A phenylalanine lies among the methionines and isoleucines of a β-strand surface, with acidic loops close by. This is the binding site on our target, an Amphi-Trp domain-containing protein, and the binder is a nanobody. All structures and effects on binding here are computed rather than measured, and may be mistaken.

Target sequence: MKEMAEESFIREGKGKLKVTIEGNDDKLETTINGSLKSVEEVAEMLGVNVENGRIEAVVDGVKVRMERGRLEMEFENGDRMTIERA

Starting nanobody: DVQLVESGGGLVQPGGSLRLSCAASGFTISDYDMSWFRQAPGKEREFIGAIRTLFDLIYYADSEKGRFTISRDNSKNTLYLQMNSLRPEDTAVYYCAAGSNGPVRREEDVDYWGQGTLVTVSS

Predicted structure:
């Protein structure tokens, strides 16, 4: 049984992250406060391996790629979401 | 039966605060991208912000930056919108929404809508 505490890839704080969501016909760009957790922290949260300082895995149909300071998600509908240091 | 029921709307003075709730039934909100939209009189429905499922990433449309906060309580299957420093232009019907097909930011990303709750900001 998986106990889901609410956990985020984002560590709250003063840093800023650029969030980009792109579909076929649209692009949303916005900023959020905080910083990305480390690649190792995110890998533990997702239950995936880190290779060469990176994550490349599929989690619940979402392709996840991450390296220090940058997280990318590609969804089954073709949408892409990128989170990076602003 | 999938249902989203908003509550907490009402009349509030400029500069005031209001917390909206959205109770979900028929599905588990942590499995969906949950979001808030609003529609002011005479305008199209606009995206406020969303919380991504599995990873709890919260993001907002730029126009509401800093005044509104989205949160959820998975044990109560409820989504919240905390609104502070309210202005007359925030007067609108506020809608809870759920999507399962990519990150929500447009009406076409939404699978289920609530009925809406009216917020009126007036002196």
């Amino acid at each position: 049984m998986k106990e889901m505490a609410e956990e985020s890839f984002i560590r709250e704080g003063k840093g800023k992250l650029k969030v980009t969501i792109e579909g076929n016909d649209d692009k949303l760009e916005t900023t959020i406060n905080g910083s990305l957790k480390s690649v190792e922290e995110v890998a533990e949260m997702l239950g995936v391996n880190v290779e060469n300082g990176r994550i490349e895995a599929v989690v619940d149909g979402v392709k996840v790629r991450m390296e220090r300071g940058r997280l990318e998600m590609e969804f089954e509908n073709g949408d892409r979401m990128t989170i990076e240091r602003a | 039966d999938v249902q989203l029921v908003e509550s907490g709307g009402g009349l509030v003075q400029p500069g005031g605060s209001l917390r909206l709730s959205c109770a979900a039934s028929g599905f588990t909100i942590s499995d969906y991208d949950m979001s808030w939209f609003r529609q002011a009189p005479g305008k199209e429905r606009e995206f406020i912000g969303a919380i991504r499922t599995l990873f709890d990433l919260i993001y907002y449309a730029d126009s509401e930056k800093g005044r509104f906060t989205i949160s959820r309580d998975n044990s109560k299957n409820t989504l919240y919108l905390q609104m502070n420093s309210l202005r007359p232009e925030d007067t609108a019907v506020y809608y809870c929404a759920a999507g399962s097909n990519g990150p929500v930011r447009r009406e076409e990303d939404v699978d289920y809508w609530g009925q809406g709750t009216l917020v009126t900001v007036s002196s």

Numbering runs sequentially along each chain and follows no antibody scheme. At the start, the nanobody's CDR2 loop lies against target Phe9, Ile10, Met73, Phe75 and Met81, while CDR3 reaches target Asp26 and Asp79. Each variant is made from the running best and compared with it.

Q: What happens when the starting nanobody takes R52Y, L54R and G102H?

A: The set is predicted to be helpful and becomes the running best. Binder Tyr52 rests on target Phe75 and Met81 as the arginine did, but without bringing a charge to that greasy surface. Binder Arg54 forms a salt bridge with target Asp60, which leucine only grazed, and His102 supplies a side chain against target Phe75 and Asn77. Elsewhere, binder Arg106 gains a salt bridge to target Asp79, while Asn101 loses its backbone hydrogen bond to target Asn77. Any of the three substitutions could contribute.

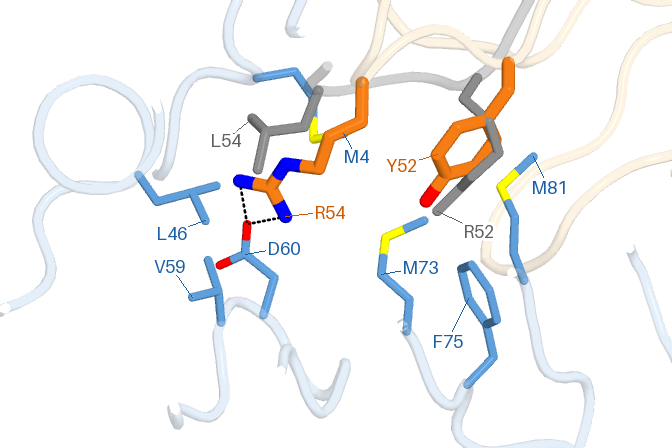
L54R and R52Y, with old side chains in gray, new ones in orange and target residues, including Asp60, Phe75 and Met81, in blue. These views use one predicted model apiece and draw its polar contacts as dashes; the text follows the consensus of the predictions, so the two can differ.

Q: How do D31T, F55L, I58T and V104I fare?

A: The calculation favors them, and all four are carried forward. Binder Leu55 keeps the phenylalanine's contacts with target Phe9 and Met73, and its backbone now hydrogen-bonds to that of Phe9 in place of a bond to Ser8. Binder His102 also gains a hydrogen bond to target Asn77. The other three positions make little or no contact, so position 55 is a plausible, though unisolated, source of the gain.

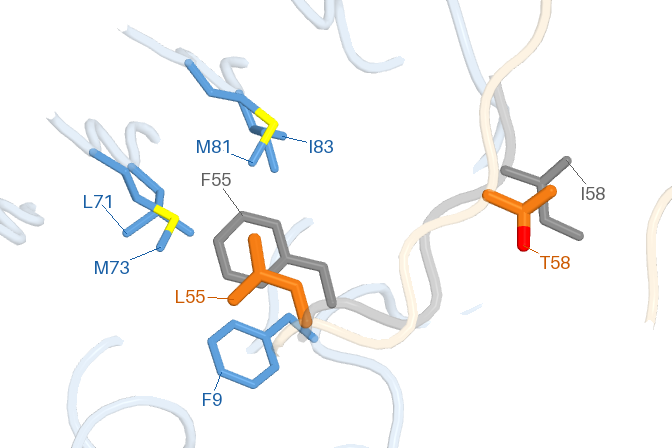
F55L and I58T, with target Phe9, Leu71, Met73 and Met81.

Q: What do S30R, R54L and L55M do?

A: They are predicted to be harmless but no improvement, so the running best stays. Binder Arg30 gains a salt bridge to target Glu6, and Met55 adds contacts with target Leu71 and Ile83. Binder Leu54 gives up the bridge to target Asp60 and lies against Leu46 instead. The gains and the loss may cancel.

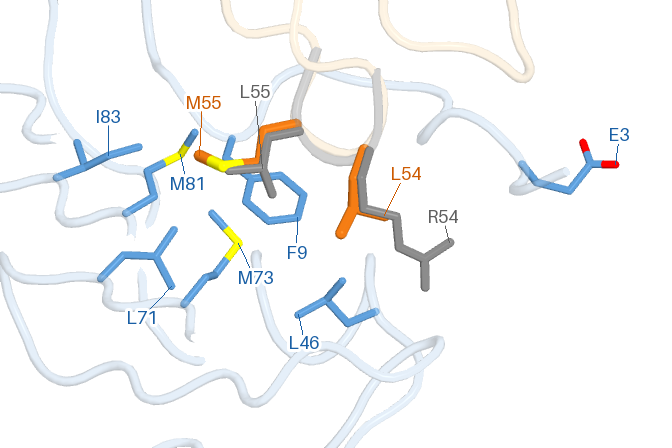
L55M and R54L, with target Phe9, Leu46, Met73 and Ile83.

Q: What about H102N with R106Y?

A: This pair is expected to hurt badly. Binder Asn102 still touches target Asn77 but loses the hydrogen bond to it and the contact with Phe75. Binder Tyr106 offers a hydrogen bond to target Asp26 where arginine bridged both Asp26 and Asp79. Removing a positive charge beside those carboxylates is a likely cost.

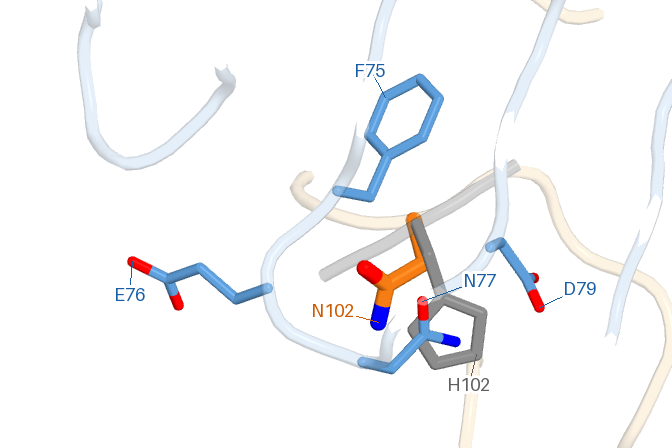
H102N, with target Phe75, Asn77 and Asp79.

Q: How does a variant with Y52I, R54K, Y59S and N101W compare?

A: It is strongly disfavored, and the nanobody shifts on the target. Binder Trp101 makes broad new contacts, including target Phe9, Leu46 and Met73, while Lys54 trades the bridge to target Asp60 for contacts around Phe9. The smaller Ile52 and Ser59 lose the tyrosines' packing against target Met73, Phe75, Met81 and Ile21. New contacts, however extensive, need not repay the loss of an existing fit.

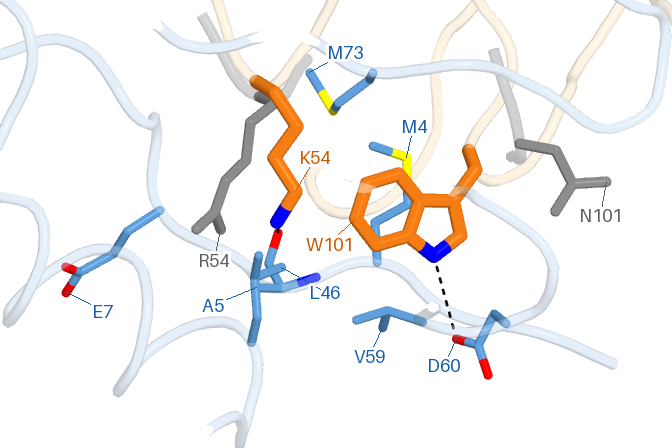
R54K and N101W, with the old binder laid onto the new pose and target Met4, Leu46, Asp60 and Met73 drawn.

Q: What follows from Y52F, L57R, R105K and R106H?

A: Together they are predicted to be very harmful, and the pose moves. Binder Phe52 and Lys105 preserve their predecessors' contacts. Binder Arg57 finds target Glu12 but leaves hydrophobic Val19 and Met81, and His106 replaces the salt bridges to target Asp26 and Asp79 with a hydrogen bond to Asp26. Those two substitutions are the likelier culprits.

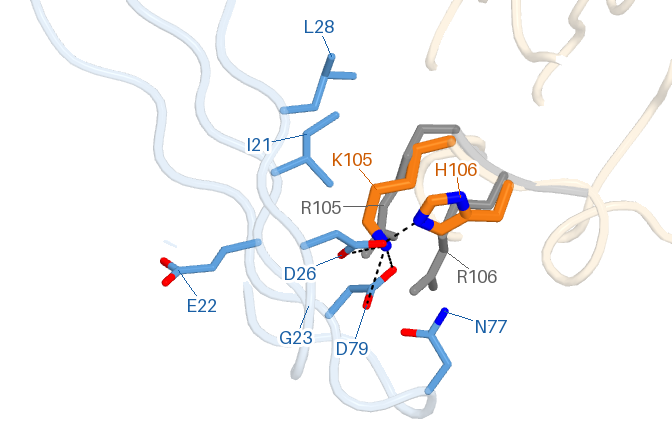
R105K and R106H, with target Ile21, Asp26, Leu28 and Asp79.

Q: Where do R54L, N101G, H102G and E108S leave the design?

A: The calculation finds little difference, and the running best is kept. Binder position 54 loses its bridge to target Asp60, and position 102 loses its hold on target Phe75 and Asn77. Positions 101 and 108 had little or no contact to lose, while binder Asp56 gains a backbone hydrogen bond to target Ser8. Apparently Arg54 and His102 are dispensable, at least in this combination.

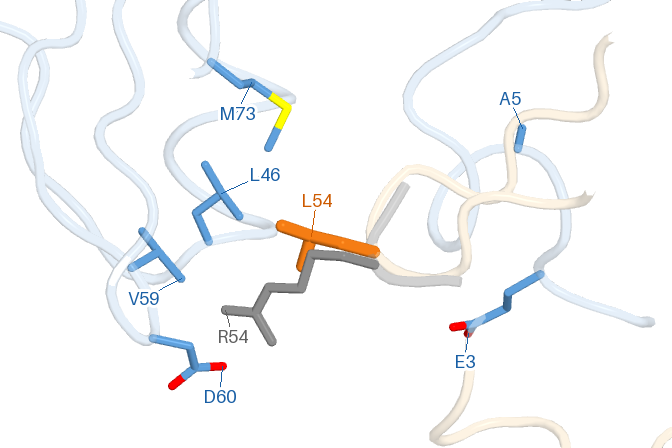
R54L, with target Leu46, Val59, Asp60 and Met73.

Q: What is the effect of T53A, R54I and D56Q?

A: They are expected to hurt. Binder Ala53 meets target Met4, Ile54 exchanges the bridge to target Asp60 for contact with Phe9, and Gln56 hydrogen-bonds to the target backbone at Ala5 and Glu6. Farther off, binder Arg105 slips from target Leu28. Since other variants lose the Asp60 bridge without harm, the contacts give no clear explanation.

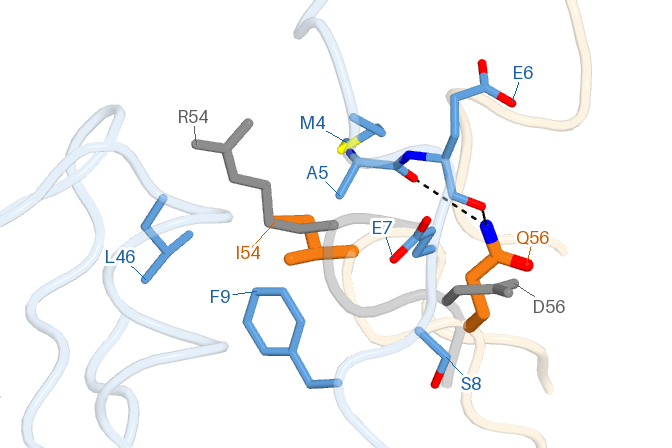
R54I and D56Q, with target Ala5, Glu6, Ser8 and Phe9.

Q: And L57V, Y59P, R105Q and D109G?

A: These are heavily disfavored, with no reliable complex predicted. Only the old contacts can guide us: binder Leu57 and Tyr59 covered hydrophobic target residues, and Arg105 bridged target Asp26 and Asp79. Valine is shorter, proline can disrupt a strand, and glutamine has no charge. Removing binder Asp109 from beside the like-charged target Asp79 does not rescue the set.

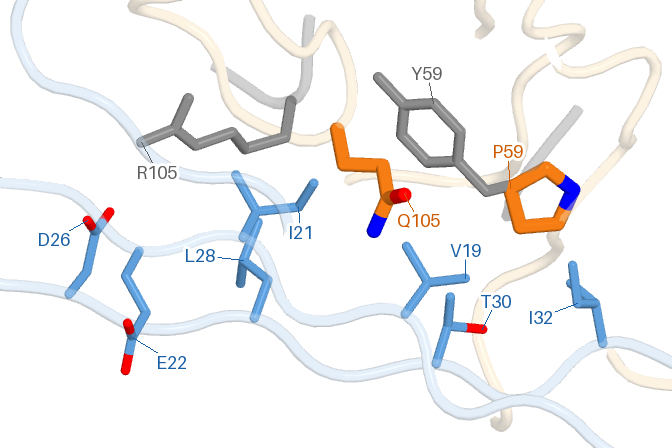
R105Q and Y59P, with target Ile21, Asp26, Leu28 and Thr30.

Q: How do Y52I, T58M and H102R work out?

A: The combination is predicted to be harmful. Binder Ile52 retains target Met81 but loses Met73 and Phe75, and Arg102 keeps only packing against target Asn77. Binder position 58 remains marginal. Two rings leave target Phe75 at once, which suggests that covering it matters.

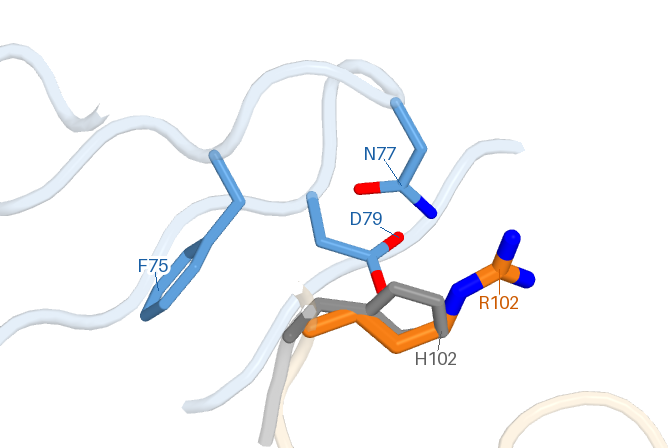
H102R, with target Phe75, Asn77 and Asp79.

Q: What comes of Y52K, R54L, L57H and R106F?

A: They are expected to hurt severely, and the nanobody cannot be placed with confidence. Charged or polar side chains replace binder Tyr52 and Leu57, which both lay against target Met81, while hydrophobic ones replace arginines that paired with target aspartates. That reversal of chemistry probably suits the site poorly, though the blame cannot be divided.

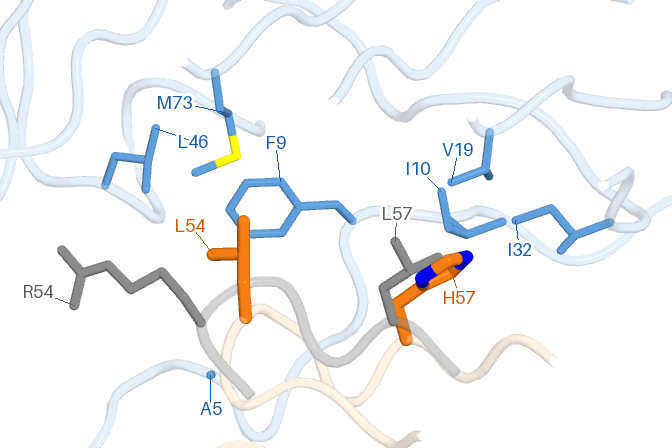
L57H and R54L, with the variant laid onto the earlier pose and target Phe9, Ile10, Val19 and Leu46 drawn.

Q: What if the substitutions are R54K, D56L, P103L and R105L?

A: The calculation strongly disfavors them and yields no trustworthy pose. Binder Pro103 had fitted against target Ile21, Phe75 and Met81, and its ring may also shape the loop. Leucine at 105 cannot reproduce arginine's bridges to target Asp26 and Asp79. The changes at binder positions 54 and 56, formerly beside target Asp60 and Ser8, could add to the cost.

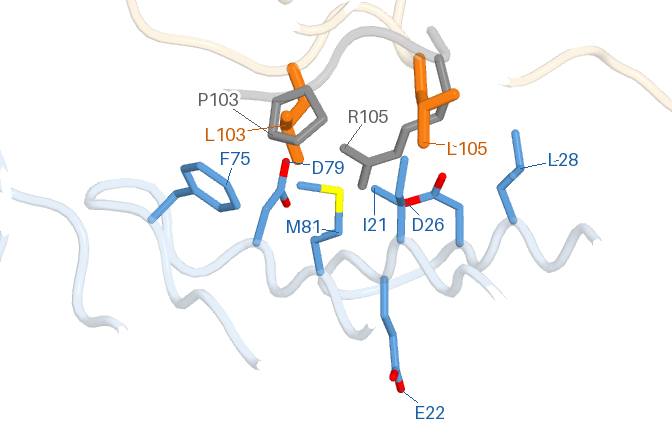
R105L and P103L, with the variant laid onto the earlier pose and target Ile21, Asp26, Phe75 and Asp79 drawn.

Q: How does the design respond to S100R and E108S?

A: The pair is predicted to be helpful and enters the running best. Neither position makes steady contact with the target before or after, although binder Arg54 now also packs against target Asp60, and Arg105 against target Glu22. Direct contacts do not explain the result. Both substitutions make CDR3 more positive, which may suit this acidic target, or they may alter the loop's shape.

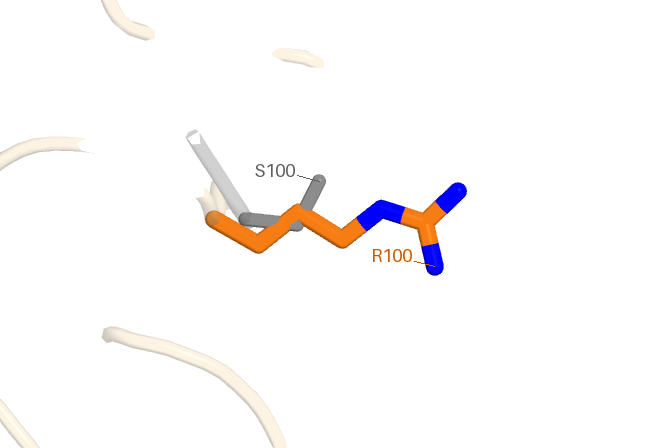
S100R, with no target residue near enough to be drawn.

Q: What do N101R and R106E bring?

A: They are predicted to be very harmful. Binder Arg101 only brushes the target, and Glu106 loses the bridges to target Asp26 and Asp79, which probably repel it. The pose shifts, breaking both the bridge from binder Arg54 to target Asp60 and the backbone bond from binder Leu55 to target Phe9.

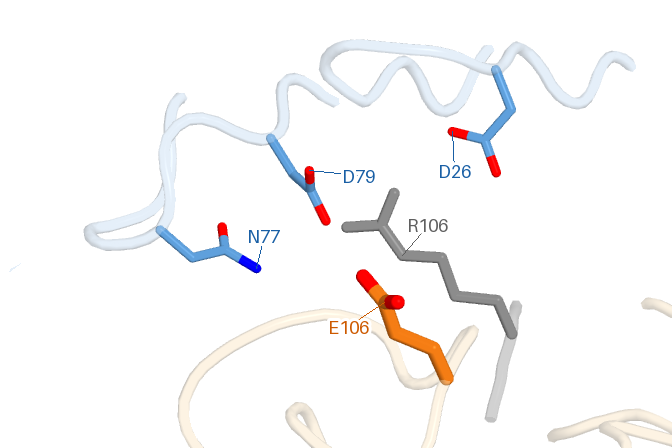
R106E, with target Asp26, Asn77 and Asp79.

Q: How about S30Y with L57Y?

A: This variant is strongly disfavored. Binder position 30 stays peripheral, but Tyr57 leaves target Ile10, Val19 and Met81 for Thr30 and Ile32. The nanobody moves, losing its bridge to target Asp60 and its backbone bond to Phe9. Tyrosine may be too large or too polar for the space leucine fills.

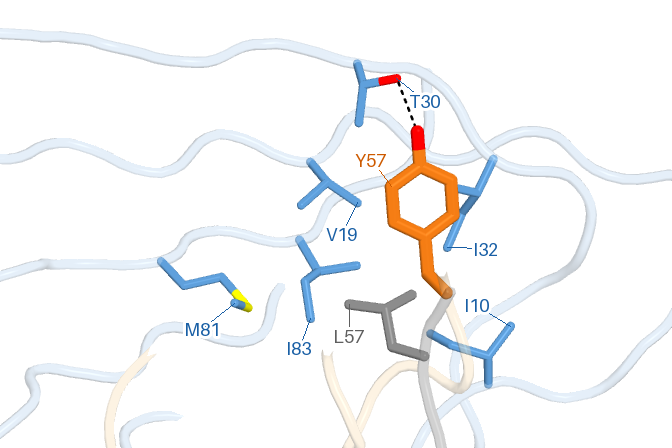
L57Y, with target Ile10, Val19, Thr30, Ile32 and Met81.

Q: What happens with L55W and D109S?

A: The two are expected to hurt greatly. Binder Trp55 reaches target Leu46 but loses Leu71, Met81 and the backbone bond to Phe9, while binder Tyr52 comes away from target Met73 and Met81. Binder Ser109 removes a like charge near target Asp79, which ought to be benign, so crowding by tryptophan is the more plausible cause.

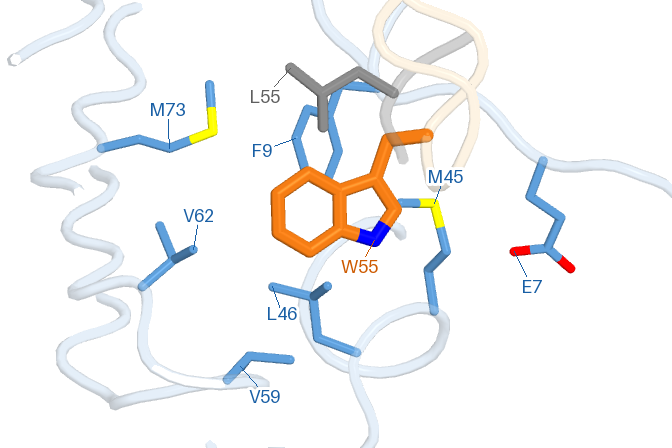
L55W, with target Phe9, Leu46, Val62 and Met73.

The best design overall carries D31T, R52Y, L54R, F55L, I58T, S100R, G102H, V104I and E108S. The calculation favors it by a wide margin over the start and is confident of its interface.

Final sequence: DVQLVESGGGLVQPGGSLRLSCAASGFTISTYDMSWFRQAPGKEREFIGAIYTRLDLTYYADSEKGRFTISRDNSKNTLYLQMNSLRPEDTAVYYCAAGRNHPIRRESDVDYWGQGTLVTVSS

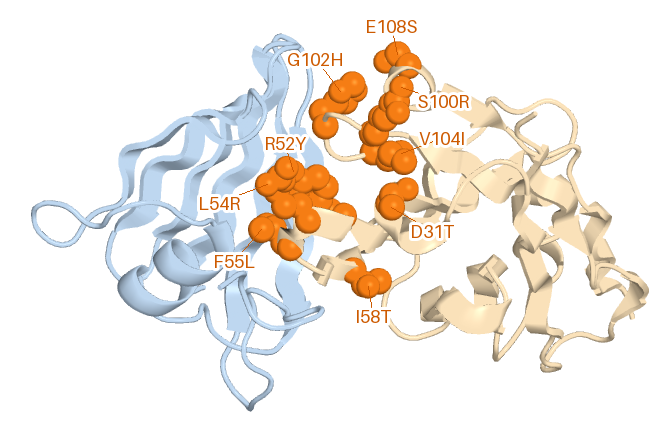
The whole final complex, with the target in pale blue, the binder in pale orange and side chains that differ from the start as orange spheres.

The predictions favor a binder that covers the target's hydrophobic strands with well-fitted side chains. That means an aromatic ring at binder position 52 over target Met73, Phe75 and Met81, leucine or perhaps methionine at 55 with its backbone paired to target Phe9, and leucine at 57 against target Ile10 and Val19. Binder Tyr59 and Pro103 extend this cover to target Ile21, while framework Tyr60 and Asp62 hydrogen-bond to target Thr30.

They also favor arginines at binder positions 105 and 106 facing target Asp26 and Asp79, and possibly a more positive CDR3 overall. Binder Arg54 and His102 make suitable contacts but appear replaceable. Because the substitutions come in groups, what to avoid is inferred: very bulky side chains at 55 or 57, polar or charged ones at 57, loss of the ring at 52, and neutral or acidic replacements for the arginines at 105 and 106.